Nanobody edits at the interface with Gene 3 protein

An exposed phenylalanine marked the site on the target, Gene 3 protein, lying where a loop joined a strand and facing CDR2 of the starting nanobody. All structures and outcomes described here were computed, not measured, and real binding may differ.

Target sequence: MAQMQATHTIEGFLAVEVAPRAFVAENGHVLTRLSATKWGGGEGLEILNYEGPGTVEVSDEKLAEAQRASEVEAELRREVGKE

Starting nanobody: QVQLVESGGGSAQPGGSLRLSCAVSGSTSSIISAGWFRQAPGKQRELVARILAANNSENYADSVKGRFTISRDNGWNTVYLQSNSLKPEDSAVYYCNVISRSSIPGSARTYWGQGTQVTVSS

Folding the sequences together gives this model.
């Protein structure tokens, strides 16, 4: 486990973007920008940029989950961009 | 701008209770959440509890679940932490935290109080 400096907020929780477009939030959720859109109903979850001293506890399991999710999202975004 | 002042810290015996308060002043319309953190000597500052403005969802550290309750009044003028069944390991400086939308689009900013000491005798 590691305490990582927060980079964003998601719905008011501190969160760390640990891989491109993938986050670990302080409430334990792993999200991507795509999954945040899907899970937030019509408008998606609010993701804001954050600069400050707040940290998020990130386990190795959550880090690995977020890295995998980032890779999946990157592939999906390449397919959409071809349209 | 938002300014935060904590109060309600002090000494307690094991099993006792303290109610921490965080007076919130300034422009509160952009608040998206409030929380309490704590830091003991030689340790990192850790989240204790957070409450969201949008839906009052609450999140707690595992070490305080069932013992601590975060709450707030309707105007975000005061945020509380009701700390019950206190243990010596709860001894720390407790900090109130507010996250708000900043004037920069797409950005959030946090505000911190100066902290209030909680000491639980061993």
């Amino acid at each position: 486990m590691a305490q990582m400096q927060a980079t964003h907020t998601i719905e008011g929780f501190l969160a760390v973007e640990v891989a491109p477009r993938a986050f670990v939030a302080e409430n334990g959720h792993v999200l991507t920008r795509l999954s945040a859109t899907k899970w937030g109903g019509g408008e998606g979850l609010e993701i804001l940029n954050y600069e400050g001293p707040g940290t998020v506890e990130v386990s190795d399991e959550k880090l690995a989950e977020a890295q995998r999710a980032s890779e999946v999202e990157a592939e999906l975004r390449r397919e959409v961009g071809k349209e | 701008q938002v300014q935060l002042v904590e109060s309600g810290g002090g000494s307690a015996q094991p099993g006792g209770s303290l109610r921490l308060s965080c007076a919130v002043s300034g422009s509160t319309s952009s608040i998206i959440s409030a929380g309490w953190f704590r830091q003991a000597p030689g340790k990192q500052r850790e989240l204790v509890a957070r409450i969201l403005a949008a839906n009052n969802s609450e999140n707690y550290a595992d070490s305080v679940k069932g013992r601590f309750t975060i709450s707030r009044d309707n105007g975000w003028n005061t945020v509380y932490l009701q700390s019950n069944s206190l243990k010596p390991e709860d001894s720390a400086v407790y900090y109130c935290n507010v996250i708000s939308r900043s004037s920069i689009p797409g950005s959030a900013r946090t505000y911190w109080g100066q902290g209030t000491q909680v000491t639980v005798s061993s």

Numbering runs sequentially along each chain, not by an antibody scheme. Edited residues belong to the nanobody and their contact partners to the target. Each design was compared with the template, the best design up to that point.

The first design carried Ser33Arg in CDR1, where serine had rested against Gly12 and hydrogen-bonded to its backbone. It ranked higher and became the template. Arginine kept the hydrogen bond, packed against Leu14 and formed a salt bridge with Glu26. Its reach and charge probably outweighed the loss of framework contacts with target Gln3 and Glu26.

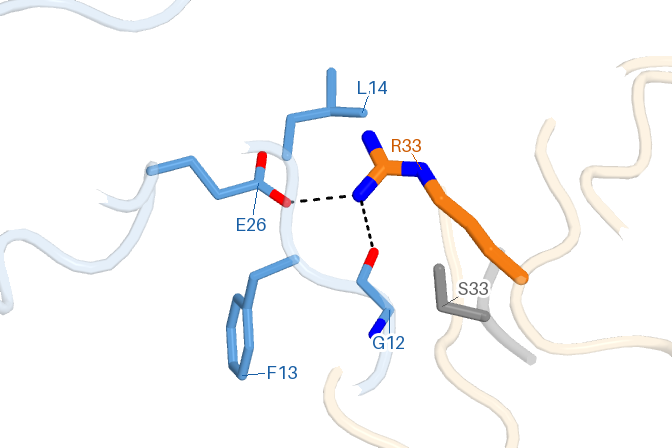
Ser33Arg beside target Gly12, Phe13, Leu14 and Glu26, with the old side chain gray, the new one orange and the target's residues blue. In every panel, a dashed line is a polar contact in that particular model; only those that persist from model to model count as bonds in the text.

Ser107Arg replaced a CDR3 serine that only grazed Leu48 and Asn49. Computed binding was essentially unchanged, and the template stayed. Arginine brushed the same residues, apparently finding no partner for its charge.

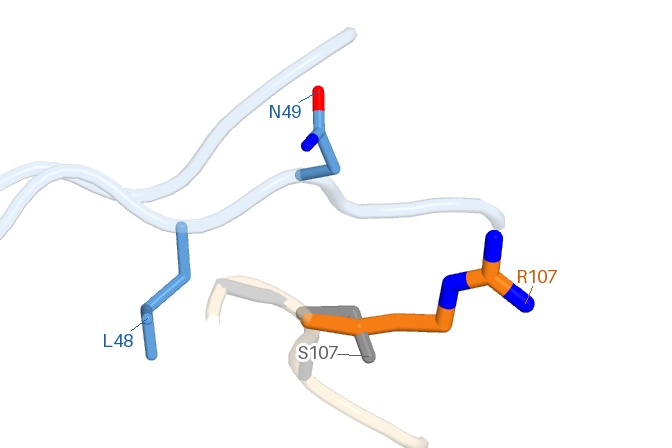
Ser107Arg with target Leu48 and Asn49.

Ala108Ser altered a CDR3 residue that lay against Leu48 and paired backbone to backbone with Asn49. The edit was predicted to weaken binding and was dropped. Serine kept both contacts and added a hydrogen bond to the Asn49 backbone, so the contacts did not explain the decline.

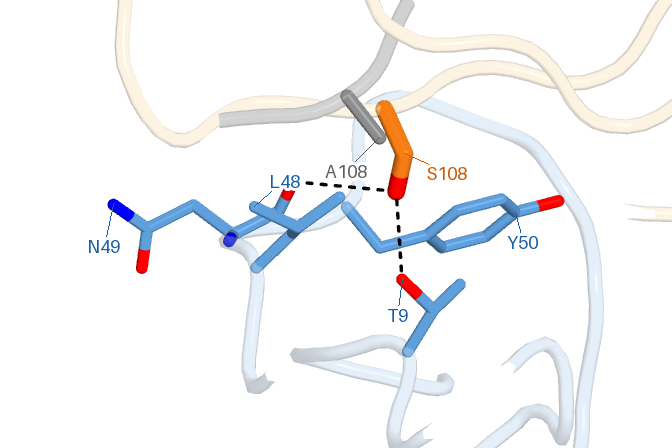
Ala108Ser with target Thr9, Leu48, Asn49 and Tyr50.

Arg33Tyr and Ile99Tyr were tried together. The arginine had engaged Gly12, Leu14 and Glu26, and the CDR3 isoleucine had leaned on Tyr50. The design ranked far lower and was discarded. It could not be placed reliably on the target; the missing charge, crowding by the rings, or both may have been responsible.

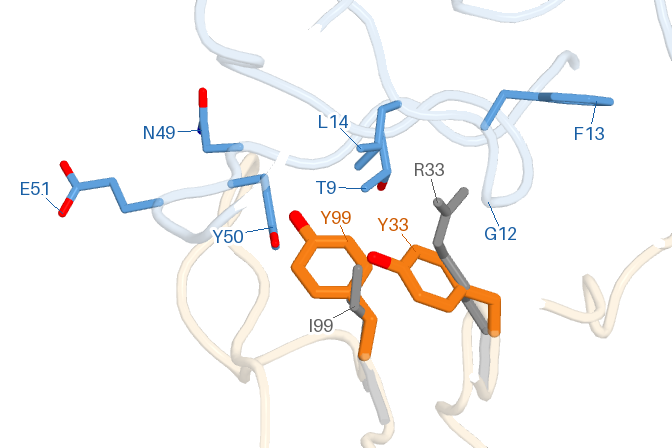
Arg33Tyr and Ile99Tyr laid onto the template's pose, near target Gly12, Leu14 and Tyr50.

Another design combined Leu52Ile, Ala108Ser and Thr110Asp. Leu52 in CDR2 had packed against Gly12 and Phe13, Ala108 had met Leu48 and Asn49, and Thr110 in CDR3 had skimmed Tyr50 and Pro53. Computed binding went up, and all three edits entered the template. Ile52 kept leucine's contacts, Ser108 added its bond to the Asn49 backbone, and Asp110 lay against Tyr50 and hydrogen-bonded to it. That bond was a plausible source of the gain, since Ala108Ser alone had been unfavorable, but no edit could be credited separately.

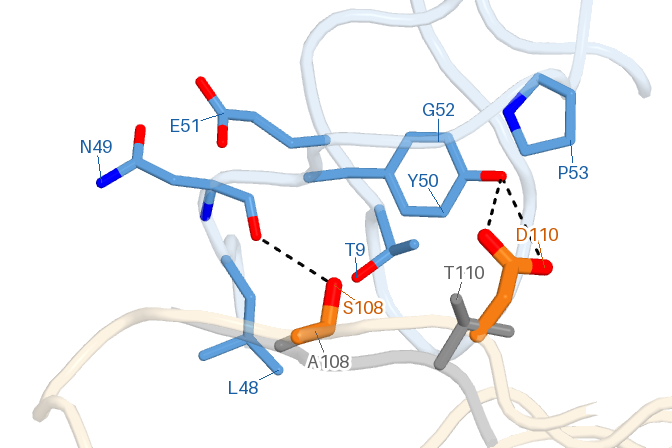
Ala108Ser and Thr110Asp with target Leu48, Asn49, Tyr50 and Pro53.

Ser57Phe in CDR2 was joined by Gly106Leu and Ser107Phe in CDR3. Ser57 had been at the fringe of Phe13 and Ser107 at that of Leu48 and Asn49, while Gly106 had paired with the Asn49 backbone. The set was predicted to diminish binding sharply and was not kept. No dependable binding mode emerged, perhaps because the added bulk disturbed the backbone pairing.

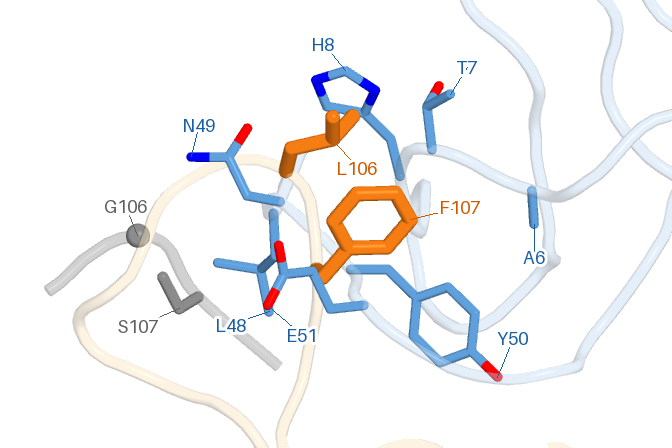
Gly106Leu and Ser107Phe laid onto the template's pose, near target His8, Leu48 and Asn49.

Gly106Phe and Asp110Tyr put aromatic rings at the backbone partner of Asn49 and the side-chain partner of Tyr50. This design ranked much lower, leaving the template in place. Its position on the target was uncertain, and either ring may have been too large.

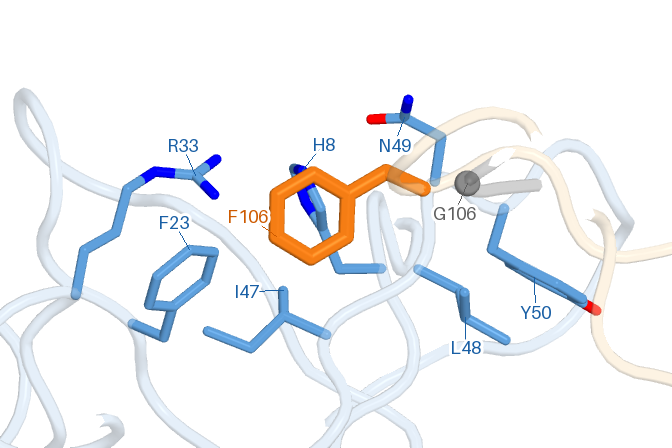
Gly106Phe laid onto the template's pose, near target His8, Ile47, Leu48 and Asn49.

Asp110Leu changed only the aspartate bonded to Tyr50. Computed binding went down steeply, and aspartate was retained. Leucine packed against Tyr50 and Pro53 but could not form the hydrogen bond, suggesting that hydrophobic contact was a poor substitute here.

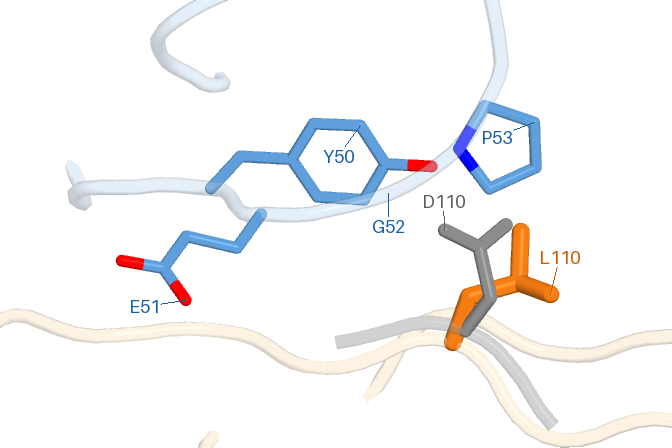
Asp110Leu with target Tyr50 and Pro53.

Ile32Leu in CDR1 was paired with Ser107Arg. Ile32 had packed against Thr9 and Gly12, and Ser107 had made only glancing contact with Leu48 and Asn49. The pair was predicted to boost binding and was carried forward. Leu32 touched the target only lightly, but Arg107 now formed a salt bridge with Glu51. Nanobody Ser108 traded its extra Asn49 bond for one to target Thr9, and nanobody Asn55 met target Phe13. Because Ser107Arg had been neutral earlier, any benefit from it probably depended on the surrounding edits.

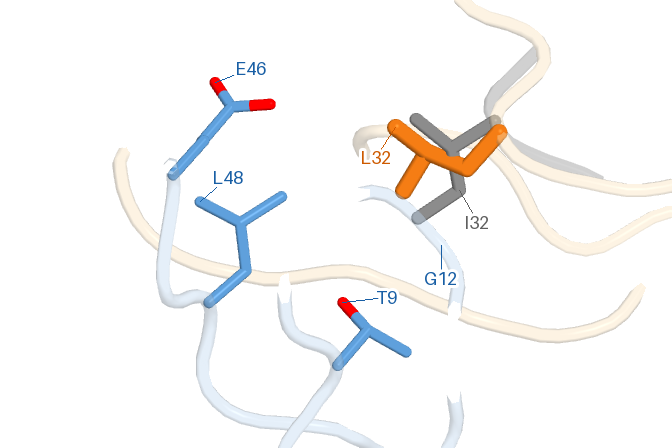
Ile32Leu with target Thr9, Gly12, Glu46 and Leu48.

Leu32Val, Ile52Leu and Arg107Asn came next. Leu32 had brushed Thr9, Gly12, Glu46 and Leu48, Ile52 had lain on Gly12 and Phe13, and Arg107 had bridged to Glu51. The design ranked far below the template and was set aside. Val32 remained peripheral, Leu52 kept the same partners, and Asn107 hydrogen-bonded to Asn49. The lost salt bridge was a likely contributor, although nanobody Asn55 and Ser57 also left target Phe13.

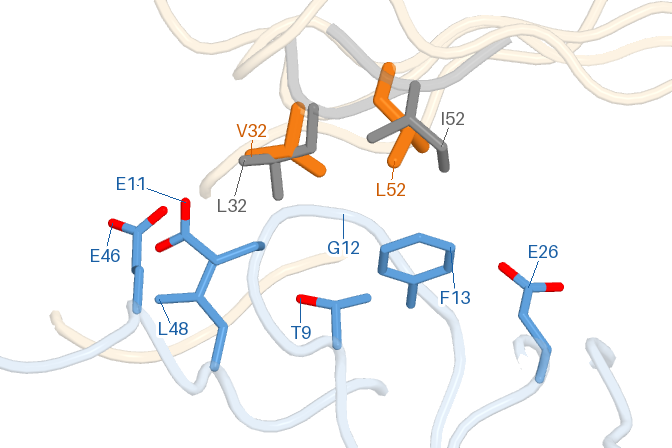
Ile52Leu and Leu32Val with target Gly12, Phe13, Glu46 and Leu48.

Ile99Leu and Gly106Phe changed residues that had contacted Tyr50 and the Asn49 backbone, respectively. They were predicted to weaken binding greatly, and neither was adopted. Leu99 additionally reached Thr9 and Gly12, and Phe106 preserved the backbone pairing. However, nanobody Arg33 left target Leu14 and CDR2 lost packing against target Phe13, suggesting that the local gains shifted the wider fit.

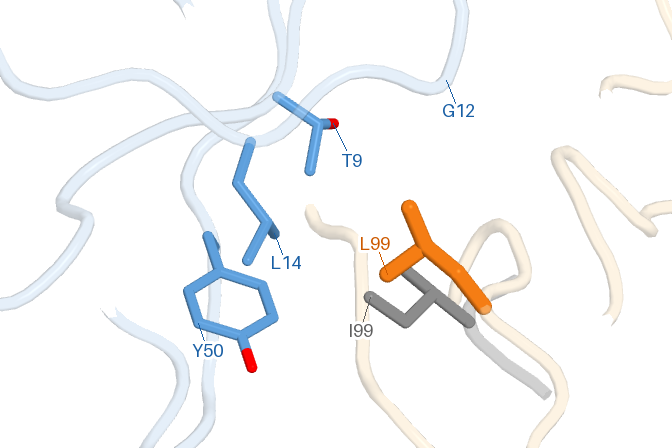
Ile99Leu with target Thr9, Gly12, Leu14 and Tyr50.

Asp110Glu lengthened the acidic side chain bonded to Tyr50. Computed binding went down by a wide margin, so the template stood. Glutamate kept the bond and reached Pro53, but nanobody Arg50 lost its salt bridge with target Glu26, and nanobody Asn55 and Ser57 withdrew from target Phe13. The extra methylene may have displaced the nanobody, implying that length mattered as well as polarity.

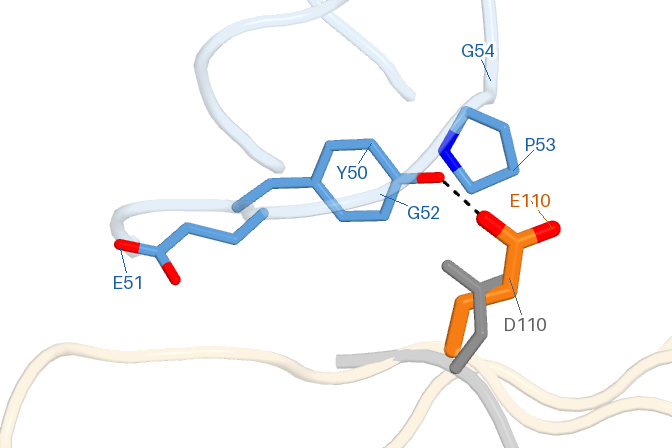
Asp110Glu with target Tyr50 and Pro53.

Arg33Ile, Gly106Glu and Ser108Phe were introduced together. Arg33 had engaged Gly12, Leu14 and Glu26, Gly106 and Ser108 had paired with Asn49, and Ser108 had also met Thr9 and Leu48. The combination ranked much lower and was dropped. No trustworthy complex was obtained; lost positive charge, an acid added near an acidic surface, and crowding were all possible causes.

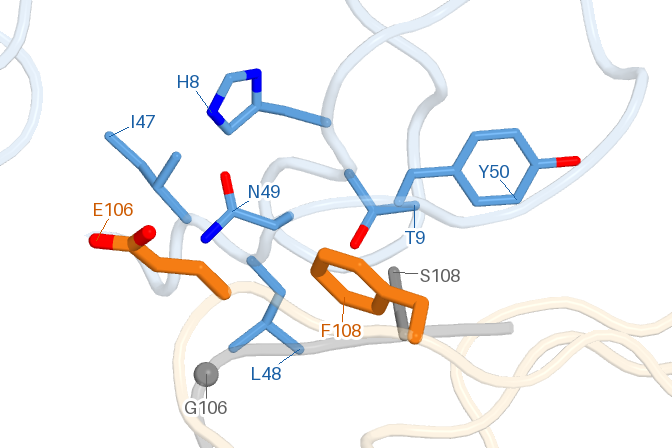
Ser108Phe and Gly106Glu laid onto the template's pose, near target Thr9, Leu48 and Asn49.

Ser108Tyr alone replaced the serine lying among Thr9, Leu48 and Asn49. A large drop in binding was predicted, and serine stayed. The model found no convincing placement, probably because a ring could not fit where the backbones ran so close.

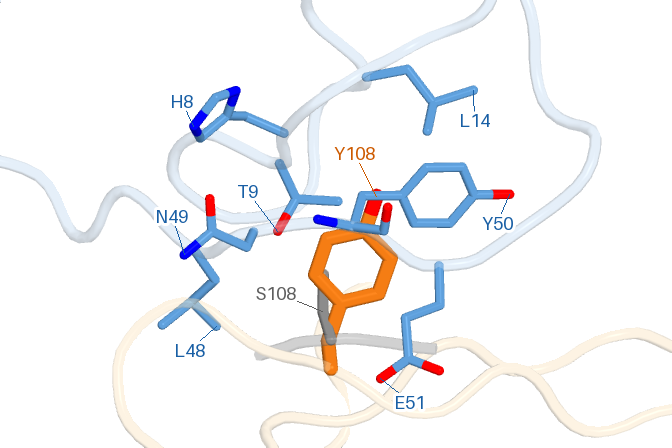
Ser108Tyr laid onto the template's pose, near target Thr9, Leu48, Asn49 and Tyr50.

Asn55Phe and Asp110Ile replaced a CDR2 residue resting on Phe13 and the aspartate bonded to Tyr50. The design ranked lower and was not kept. Phe55 packed against Glu11 and Phe13, while Ile110 met Pro53 in place of Tyr50. The missing hydrogen bond may again have mattered, though neither edit was isolated.

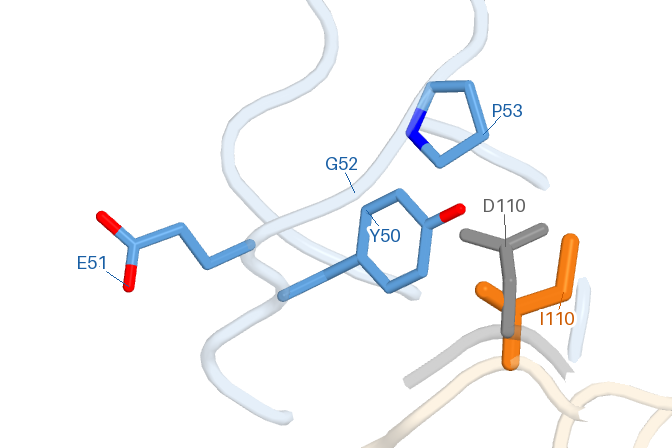
Asp110Ile with target Tyr50 and Pro53.

Ser108Glu put an acid in place of the serine contacting Thr9, Leu48 and Asn49. It was predicted to diminish binding severely, and the template was unchanged. The binding mode was unresolved. Like tyrosine, glutamate was probably too large, and burying its charge may have added a penalty.

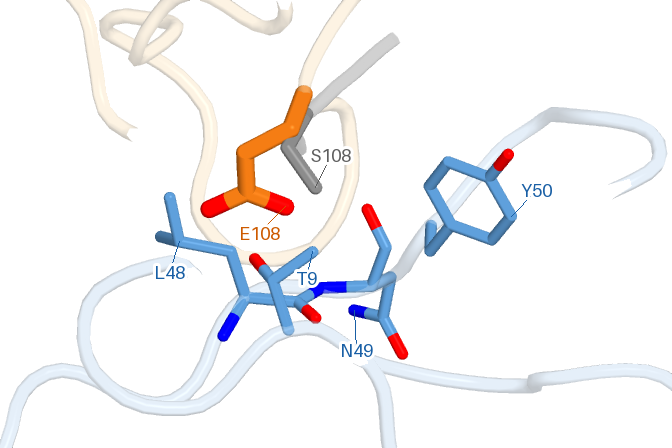
Ser108Glu laid onto the template's pose, near target Thr9, Leu48, Asn49 and Tyr50.

The best design overall was the template carrying Ile32Leu, Ser33Arg, Leu52Ile, Ser107Arg, Ala108Ser and Thr110Asp. It ranked far higher than the starting nanobody, and its interface was predicted with confidence.

Final nanobody: QVQLVESGGGSAQPGGSLRLSCAVSGSTSSILRAGWFRQAPGKQRELVARIIAANNSENYADSVKGRFTISRDNGWNTVYLQSNSLKPEDSAVYYCNVISRSSIPGRSRDYWGQGTQVTVSS

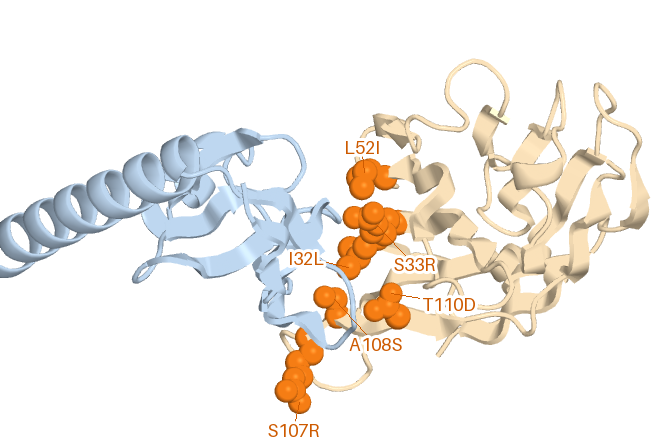
The final complex, with the target pale blue, the nanobody pale orange and side chains differing from the start as orange spheres.

The predictions favored positive charges within reach of the target's glutamates: nanobody Arg33 and Arg50 at Glu26, Arg101 at Glu46 and, in a suitable background, Arg107 at Glu51. They favored a compact CDR3 along target Asn49, with glycine at nanobody position 106 and a small residue at 108. Target Tyr50 was best served by nanobody Ile99 and a short hydrogen-bonding aspartate at 110, and target Phe13 by packing from nanobody Ile52, Asn55 and Ser57. The predictions disfavored large side chains at 108 and longer or hydrophobic replacements for Asp110. Designs that removed Arg33 or Gly106 also fared poorly, although those edits never came alone.